# In silico maturation of an antibody Fv against a bacterial holo-ACP synthase

## Sequences

Target, holo-[acyl-carrier-protein] synthase from a Clostridiaceae bacterium: MKVYTGTDIVQVSRIKNAIMTSKESFLDKVYTKKEQDYCNSKRAHMYESYAARFAVKEAVSKALGTGIGSDVGLLDVEVVNGERGKPNLILRGKAMELYNSLNIFSSDISISHTSENAIAFVVMIGE

Starting Fv, heavy chain (HC) and light chain (LC): VH: DVQLQESGPGLVKPSQSLSLTCSVTGYSKSYITVDSWIRQFPGNKLEWMGYIEEDGDTYFNPSLKSRFSITRDTSKNQFFLKLNSVTTEDTATYYCTRDLFARHKRYFWGQGTSVTVSS VL: DIQLTQTTSSLSASLGDRVTISCRASQDAEFGLNWYQQKPDGTVKLLIYYIDSLASGVPSRFTASGSGRDYSLAISNLEQEDIATYFCQQLLSYPETFGGGTKLEIK

This is the structural model for those sequences.
Amino acid sequence: MKVYTGTDIVQVSRIKNAIMTSKESFLDKVYTKKEQDYCNSKRAHMYESYAARFAVKEAVSKALGTGIGSDVGLLDVEVVNGERGKPNLILRGKAMELYNSLNIFSSDISISHTSENAIAFVVMIGE
Amino acid sequence: DVQLQESGPGLVKPSQSLSLTCSVTGYSKSYITVDSWIRQFPGNKLEWMGYIEEDGDTYFNPSLKSRFSITRDTSKNQFFLKLNSVTTEDTATYYCTRDLFARHKRYFWGQGTSVTVSS
Amino acid sequence: DIQLTQTTSSLSASLGDRVTISCRASQDAEFGLNWYQQKPDGTVKLLIYYIDSLASGVPSRFTASGSGRDYSLAISNLEQEDIATYFCQQLLSYPETFGGGTKLEIK
């Protein structure tokens, strides 16, 4: 049994500034449409929601051992929310291929934030 | 094509509770929504009262303190306003709204219902 | 709280004119500024969202711009149906707030 972990902390202001500067260009490169619809619906908490998802993408790339790049893209990592608002991880593309090649069979994420920072923690368990 | 219709009493006595219903037709089931109540005072000033998010979380204008609540019945595609301990300052036209989060933004307002608080 | 000020409360113009309606925020409204049209019968319609994006079904003669604290709505080639009151709103700072409105009349 092998454990993979990743964590990342993101300043909310960094994400806010990127969105205000680049709008759709930044959003479409980093977040899926489902992520954007969810974050936009959080109104006054919109930027915190985007920062948290960015932190998850970074944390997953760290857990997989690559960082964000050609092997794990930002759009390969998607956060979706369940009925009770629990964030769940969906992997696609090369991130899913790497996940499977490591014989990982279980994963979970945890998110926390203040008005200034968002943090994500990822745990993966493989054989 | 989504339509919203407010319903409820047009006249309420001071110290009583105001209850309004928003009925939504033309249905938007595939989209994330935010449902709001907004009121317009005599003299045209608009006030955001609060909203309920897709996941059921509610947020209220601090000016309403603990007097205001939003509930919903998703099976009937309705959401509700309750405003307790009304005064004549609550006389306004009340609007319900539904904000749809999709590629092409649509934000629907009801027709508005006039409520007078008077002895 | 972010206060939104529409300094012009009433505006009169001729058919075919171009008018500009201003909205000033007490703080940076960021990305969360919308514009609404309220017809004389009380019906309200979203015109512009996220500062400058045109809402579905709104004619292209409506445009908007702004950043920081200063925002504007422009209406080109005025038509009779444009008789309305126009409101700005910010919705990314709690609590959400509206401008006082600008009433447009056609002479």

Residues were numbered sequentially along each chain. The structures and the binding outcomes below were all computed, not measured; they are plausible predictions that no experiment has tested.

## The target site

The enzyme transfers the phosphopantetheine arm of coenzyme A onto acyl carrier protein. The modelled site was mostly helical and strongly basic. Target K16, K23, K33, K42, R43 and R84 supplied positive charge, D37 and E24 added isolated negative charges, and I19, M20, M46 and Y47 offered less polar surface.

The starting Fv met this surface with acids. HC E53 and D55 formed salt bridges with target K42, HC D99 and LC E96 with R43, LC E30 with K16, and LC D52 with K23. Between them, HC F101 lay against D37, N40 and S41, while LC L91 and L92 covered R43. Each trial below was compared with the parent sequence, meaning the best design up to that point.

## CDR-H3 over D37 and R43

Trial 1 combined HC F101L with LC L91Y. In the parent sequence, HC F101 packed against target D37, N40 and S41, and LC L91 against R43. HC F101L/LC L91Y binding outlook: likely negative, by a large margin. The model did not place the variant confidently, so no new contacts could be read. One possible reason is that leucine lacks the flat aromatic ring that F101 laid over this polar patch. The parent sequence was unchanged.

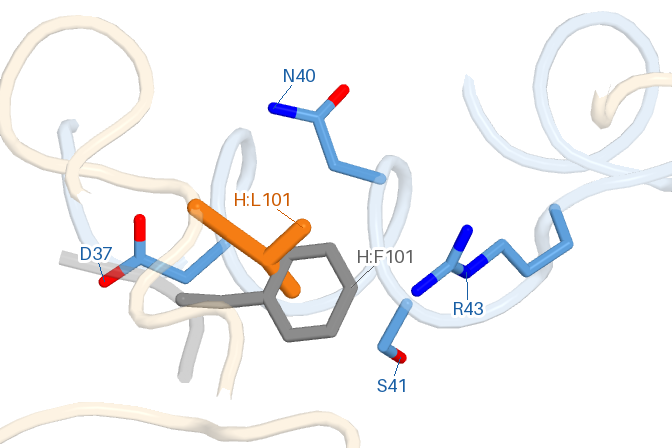
HC F101L in close-up, with the old side chain in gray, the new one in orange and target residues D37, N40, S41 and R43 in blue. In every panel, a dashed line is a polar contact in that particular model; only those that persist from model to model count as bonds in the text.

Trial 2 combined HC D55N, D99N and F101P. HC D55 had bridged target K42, D99 had bridged R43, and F101 had covered D37, N40 and S41. The HC D55N/D99N/F101P variant's affinity probably sank far below the running best. Again there was no reliable placement to inspect. The edits removed two negative charges facing basic residues, as well as an aromatic ring, which plausibly hurt together; their shares could not be separated. The parent sequence stood.

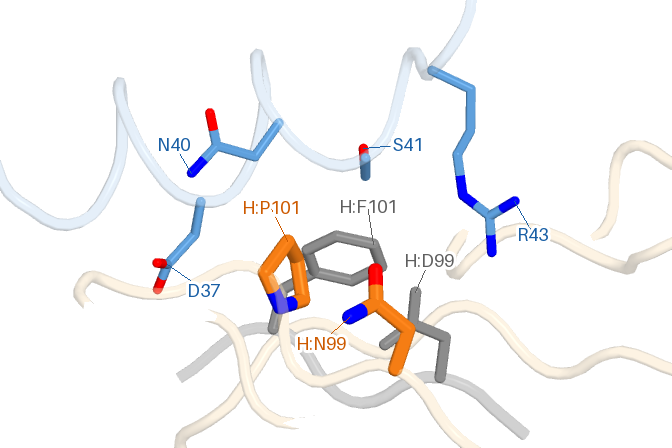
HC F101P and D99N beside target residues D37, N40, S41 and R43.

Trial 3 combined HC V34Q with HC F101T. HC V34, in CDR-H1, had packed against target S41 and R43, next to the F101 contacts. The likely effect of HC V34Q/F101T was a much weaker predicted affinity. The model gave no dependable pose for this pair either. Both edits replaced a nonpolar side chain with a polar one, and threonine is also far smaller than phenylalanine, so lost packing is a reasonable inference. The parent sequence was kept.

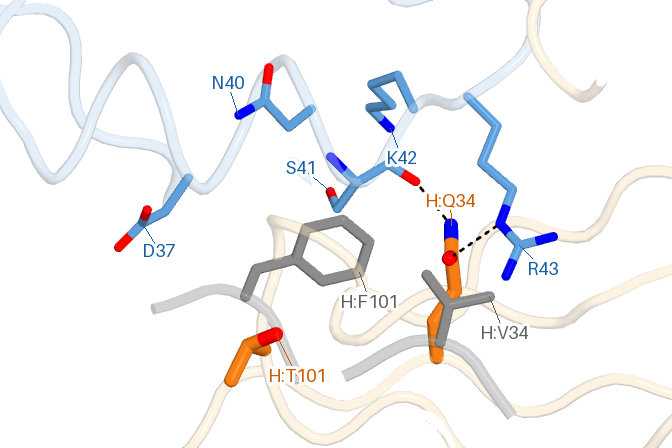
HC V34Q and F101T beside target residues D37, N40, S41, K42 and R43.

Trial 4 combined HC R103W with LC L91S. HC R103 had sat near target K33, a pairing of like charges, and LC L91 had packed against R43. HC R103W/LC L91S binding outlook: likely negative. In the model, W103 packed against K33 and its backbone hydrogen-bonded to D37, so the contacts at this position do not explain the result. At LC 91, the small serine made only slight contact with R43 and A44, and that loss may have contributed. The parent sequence remained in place.

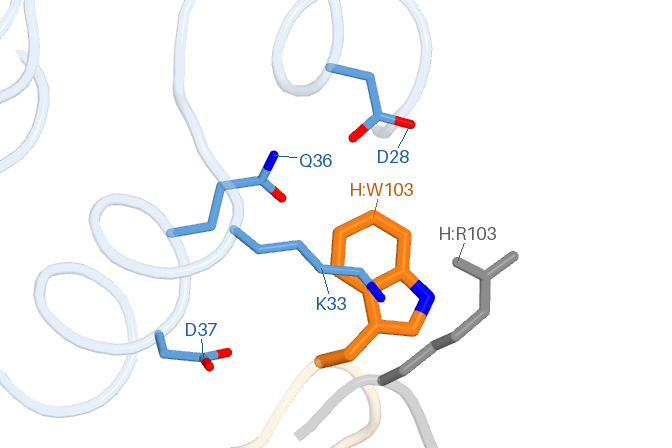
HC R103W beside target residues D28, K33, Q36 and D37.

## CDR-L1, CDR-L2 and CDR-H2 around the lysines

Trial 5 combined LC E30N with LC S53K. LC E30, in CDR-L1, had packed against target K16 and M20 and formed a salt bridge with K16; LC S53, in CDR-L2, had no steady contact. The LC E30N/S53K variant's affinity probably rose above the running best. N30 gave up the salt bridge but hydrogen-bonded to K16, and its backbone hydrogen-bonded to Y47. K53 formed a new salt bridge with E24, an attraction of opposite charges that may have helped. The pair became the parent sequence.

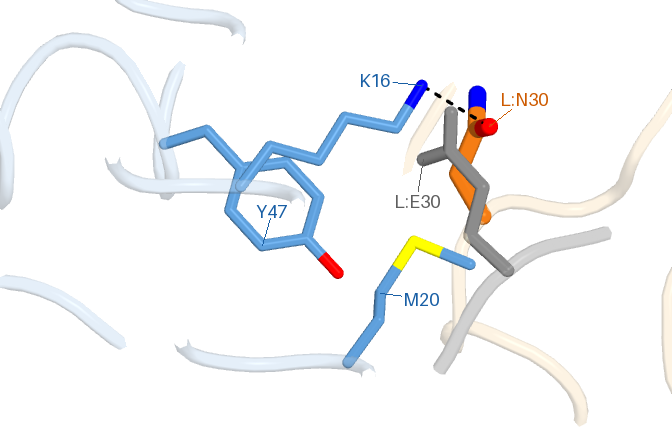
LC E30N beside target residues K16, M20 and Y47.

Trial 6 combined HC E53D with HC F101Y. HC E53 had packed against target K42 and bridged it, while F101 still covered D37, N40 and S41. The likely effect of HC E53D/F101Y was a stronger predicted affinity. D53 kept the salt bridge. Y101 kept the packing and added a hydrogen bond to R43, which its hydroxyl group makes possible and which may account for part of the gain. Nearby, HC D55 hydrogen-bonded to the backbone of G85 and HC D57 bridged K42, while LC D52 lost its bridge to K23. Both edits were carried forward.

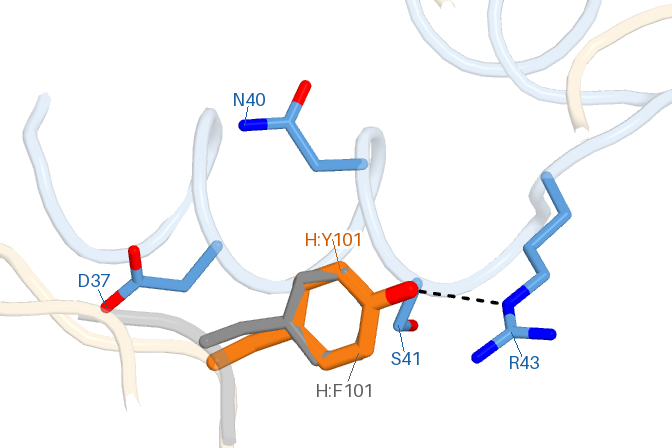
HC F101Y beside target residues D37, N40, S41 and R43.

Trial 7 combined HC V34L with HC D55I. HC V34 packed against target S41 and R43. HC D55 now did several jobs: it bridged K42, hydrogen-bonded to Y38 and to the backbone of G85, and packed against Y38, R84 and G85. HC V34L/D55I binding outlook: likely negative. L34 kept R43 but lost S41. I55 made only marginal contact with K42, R84 and G85, and the HC D57 bridge to K42 also disappeared. Isoleucine can provide neither charge nor side-chain hydrogen bonds, a likely handicap beside a lysine. The parent sequence was retained.

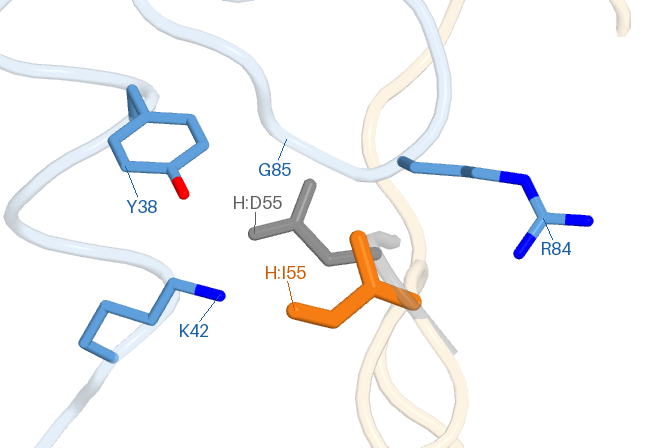
HC D55I beside target residues Y38, K42, R84 and G85.

## CDR-L1 and CDR-H3 on the less polar surface

Trial 8 combined HC A102S, HC Y107S and LC F31L. HC A102 had lightly touched target D37, HC Y107 had lightly touched R43, and LC F31 had packed against K23. The HC A102S/Y107S/LC F31L variant's affinity probably rose above the running best. L31 now packed against I19 and M20 as well as K23, and this added nonpolar contact is the most visible candidate for the gain. S102 touched K33 and D37 only lightly, S107 had no steady contact, and HC K105 came close to the like-charged R43. All three edits entered the parent sequence.

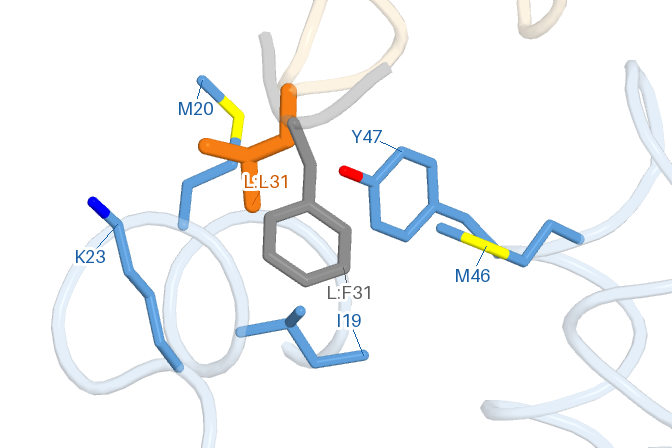
LC F31L beside target residues I19, M20, K23, M46 and Y47.

Trial 9 combined HC I32S with HC Y101I. HC I32 had packed against target D37 and Y38, while Y101 had packed against D37, N40 and S41 and hydrogen-bonded to R43. The likely effect of HC I32S/Y101I was a much weaker predicted affinity. I101 kept the packing but not the hydrogen bond, and S32 made only faint contact. HC R103 gained a salt bridge with D28, but HC D55 lost its contacts with R84 and the G85 backbone, and LC Y50 lost N40. Less nonpolar cover at 32 and no hydroxyl at 101 may both have mattered. The parent sequence held.

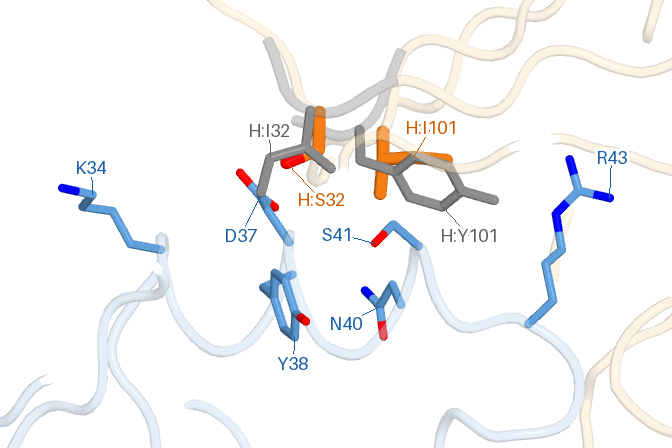
HC Y101I and I32S beside target residues K34, D37, Y38, N40, S41 and R43.

Trial 10 combined HC D55E, HC Y101S and LC K53R. The residues replaced were the multi-contact D55, the aromatic Y101 and the K53 that bridged target E24. HC D55E/Y101S/LC K53R binding outlook: likely negative, by a large margin. R53 kept its bridge to E24. E55 kept K42 and Y38 but lost R84 and the G85 backbone, and S101 reached only D37. LC N30 also lost its hydrogen bonds to K16 and Y47, though LC Y50 gained one to N40. Serine's small size at 101 probably cost packing. The parent sequence did not change.

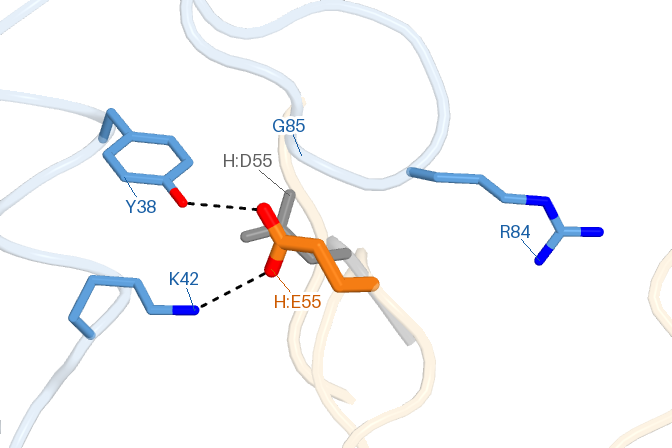
HC D55E beside target residues Y38, K42, R84 and G85.

## CDR-L3 and CDR-L2 near M46 and Y47

Trial 11 combined HC S102R with LC L92I. HC S102 had only grazed target K33 and D37, whereas LC L92 had packed against R43, M46 and Y47. The HC S102R/LC L92I variant's affinity probably sank below the running best. I92 kept only Y47, and LC N30 lost its contacts with K16 and its backbone hydrogen bond to Y47. New contacts from HC R103 to D37, LC Y50 to N40 and LC Y94 to H45 evidently did not compensate. Lost packing around position 92 is a plausible cause. The parent sequence stayed.

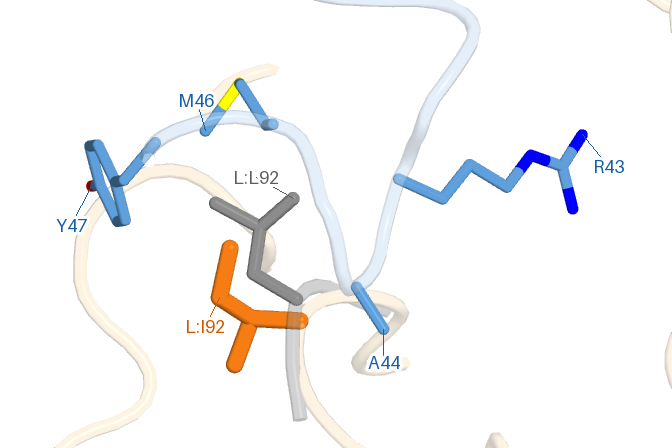
LC L92I beside target residues R43, A44, M46 and Y47.

Trial 12 combined HC S102R, seen in the previous trial, with LC Y50F. LC Y50 had packed against target N40. The likely effect of HC S102R/LC Y50F was a predicted affinity neither stronger nor weaker. R102 lightly touched D37, while F50 kept N40 and added M46. Phenylalanine preserves the aromatic ring, which may be why little changed. The parent sequence was not replaced.

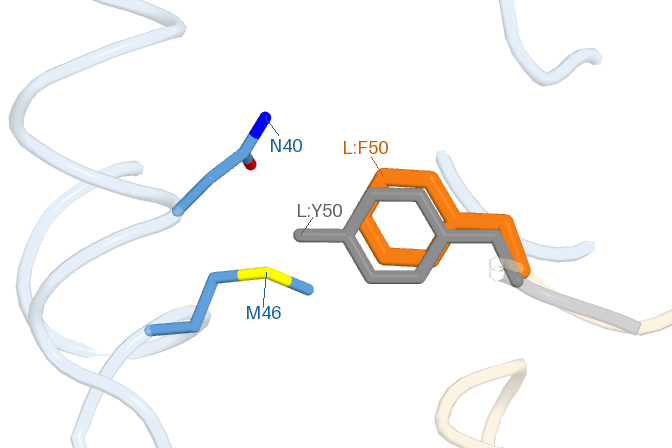
LC Y50F beside target residues N40 and M46.

Trial 13 combined HC D55E, LC L91D and LC L92Y. In the parent sequence, D55 held target K42, Y38, R84 and G85, L91 covered R43, and L92 covered R43, M46 and Y47. HC D55E/LC L91D/L92Y binding outlook: likely negative. E55 again lost R84 and the G85 backbone. D91 still packed against R43, and Y92 hydrogen-bonded to K16 but kept only Y47 from the old packing. LC N30 lost its contacts with K16 and its backbone bond to Y47. Reduced nonpolar cover from CDR-L3 may have contributed, though the three edits cannot be separated. The parent sequence was kept.

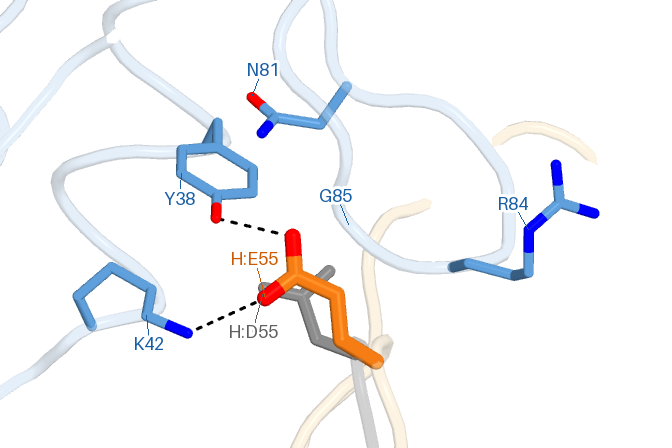
HC D55E beside target residues Y38, K42, N81, R84 and G85.

## The heavy-chain loops around R43 and K42

Trial 14 combined HC V34R with LC Y94G. HC V34 had packed against target S41 and R43, and LC Y94 had lightly touched A44. The HC V34R/LC Y94G variant's affinity probably sank far below the running best. R34 hydrogen-bonded to the backbone of S41 and still packed against R43, but two positive charges now sat close together, a likely penalty. G94 touched A44 as lightly as before. HC D55 lost the G85 backbone, and LC L31 lost K23. The parent sequence stood.

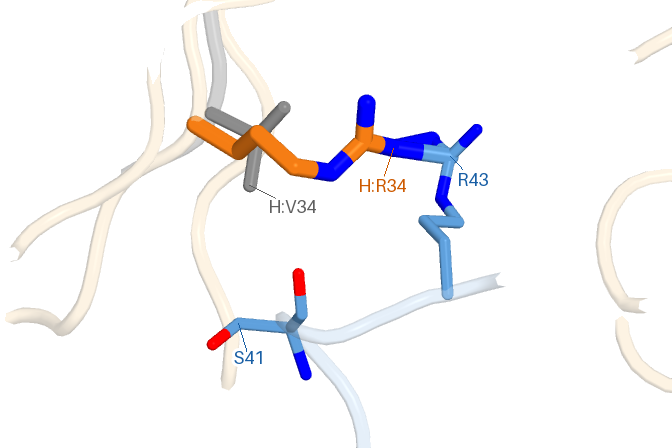
HC V34R beside target residues S41 and R43.

Trial 15 combined HC Y51R with LC Y50Q. HC Y51 had packed against target R43 and LC Y50 against N40. The likely effect of HC Y51R/LC Y50Q was a predicted affinity neither stronger nor weaker. R51 kept its packing despite the like charge of R43, while Q50 made only slight contact with N40. LC N30 lost its hydrogen bond to K16 and its backbone bond to Y47 but gained a side-chain hydrogen bond to Y47, and LC L31 lost I19. The contacts alone do not show why the balance came out level. The parent sequence was retained.

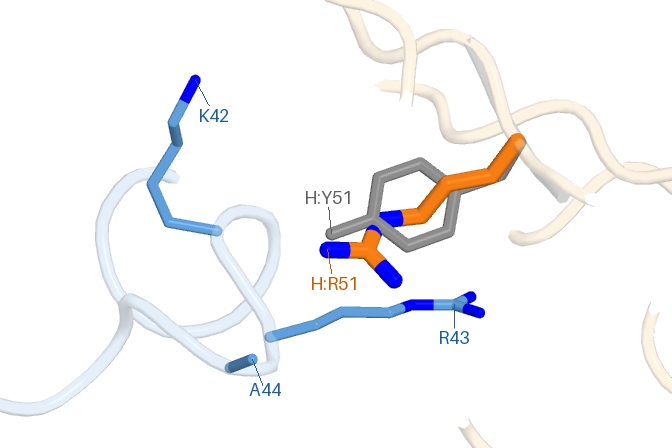
HC Y51R beside target residues K42, R43 and A44.

Trial 16 combined HC D55Y with HC D99M. D55 had held target K42, Y38, R84 and G85, and D99 had bridged R43. HC D55Y/D99M binding outlook: likely negative. Y55 packed against Y38, N81, R84 and G85 but lost the bridge to K42, and M99 made only slight contact with R43. HC Y59 also lost H45, and LC L31 lost K23. Removing two negative charges from a basic site is the likeliest reason. The parent sequence was unchanged.

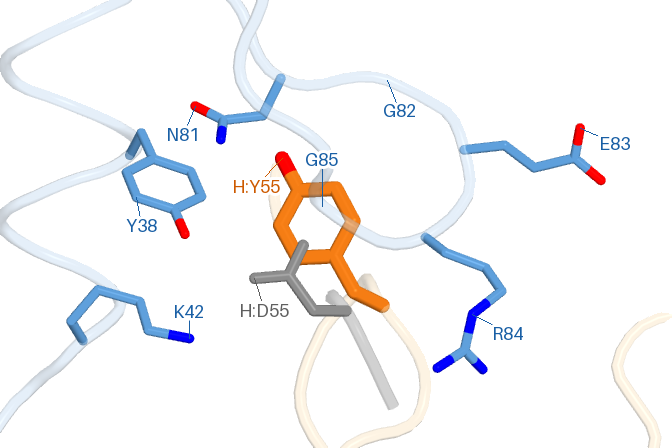
HC D55Y beside target residues Y38, K42, N81, G82, E83, R84 and G85.

## The best design

The best design was the one reached in trial 8. It carried HC E53D/F101Y/A102S/Y107S and LC E30N/F31L/S53K, and was predicted to bind far better than the starting Fv, with a confidently modelled interface.

Final Fv, heavy and light chains: VH: DVQLQESGPGLVKPSQSLSLTCSVTGYSKSYITVDSWIRQFPGNKLEWMGYIDEDGDTYFNPSLKSRFSITRDTSKNQFFLKLNSVTTEDTATYYCTRDLYSRHKRSFWGQGTSVTVSS VL: DIQLTQTTSSLSASLGDRVTISCRASQDANLGLNWYQQKPDGTVKLLIYYIDKLASGVPSRFTASGSGRDYSLAISNLEQEDIATYFCQQLLSYPETFGGGTKLEIK

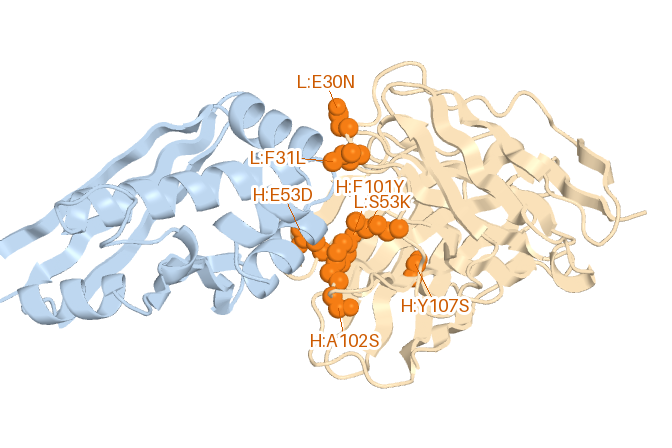
The whole final complex, with the target in pale blue, the binder in pale orange and the side chains that differ from the start as orange spheres.

## What this site wants from a binder

The predictions favored acids in CDR-H2 and CDR-H3 opposite the basic patch. HC D55 was the clearest case: asparagine, isoleucine, glutamate and tyrosine all appeared in variants predicted to bind less well, always alongside other edits. Glutamate kept the charge and the K42 bridge, so aspartate's shorter reach may matter too. HC D99, facing R43, also appeared best left acidic, and aspartate at HC 53 sufficed to hold K42.

At HC 101, the predictions favored an aromatic residue, with tyrosine in the best design; leucine, proline, threonine, isoleucine and serine all fell in combinations predicted to be much worse. HC V34 seemed to want its small nonpolar side chain, since glutamine, leucine and arginine all came with predicted losses.

On the light chain, leucine suited position 31 against I19 and M20, and leucines at 91 and 92 looked worth keeping over R43, M46 and Y47. Asparagine at 30 and a positive residue at 53, facing E24, accompanied a predicted gain. LC Y50 and HC Y51 looked more tolerant, although each was tested only in combination.

The main things to avoid, on these predictions, are stripping acids from the K42 and R43 contacts, shrinking the side chain at HC 101, and placing a positive charge at HC 34. Because every trial joined at least two edits, these remain inferences about positions, not isolated effects.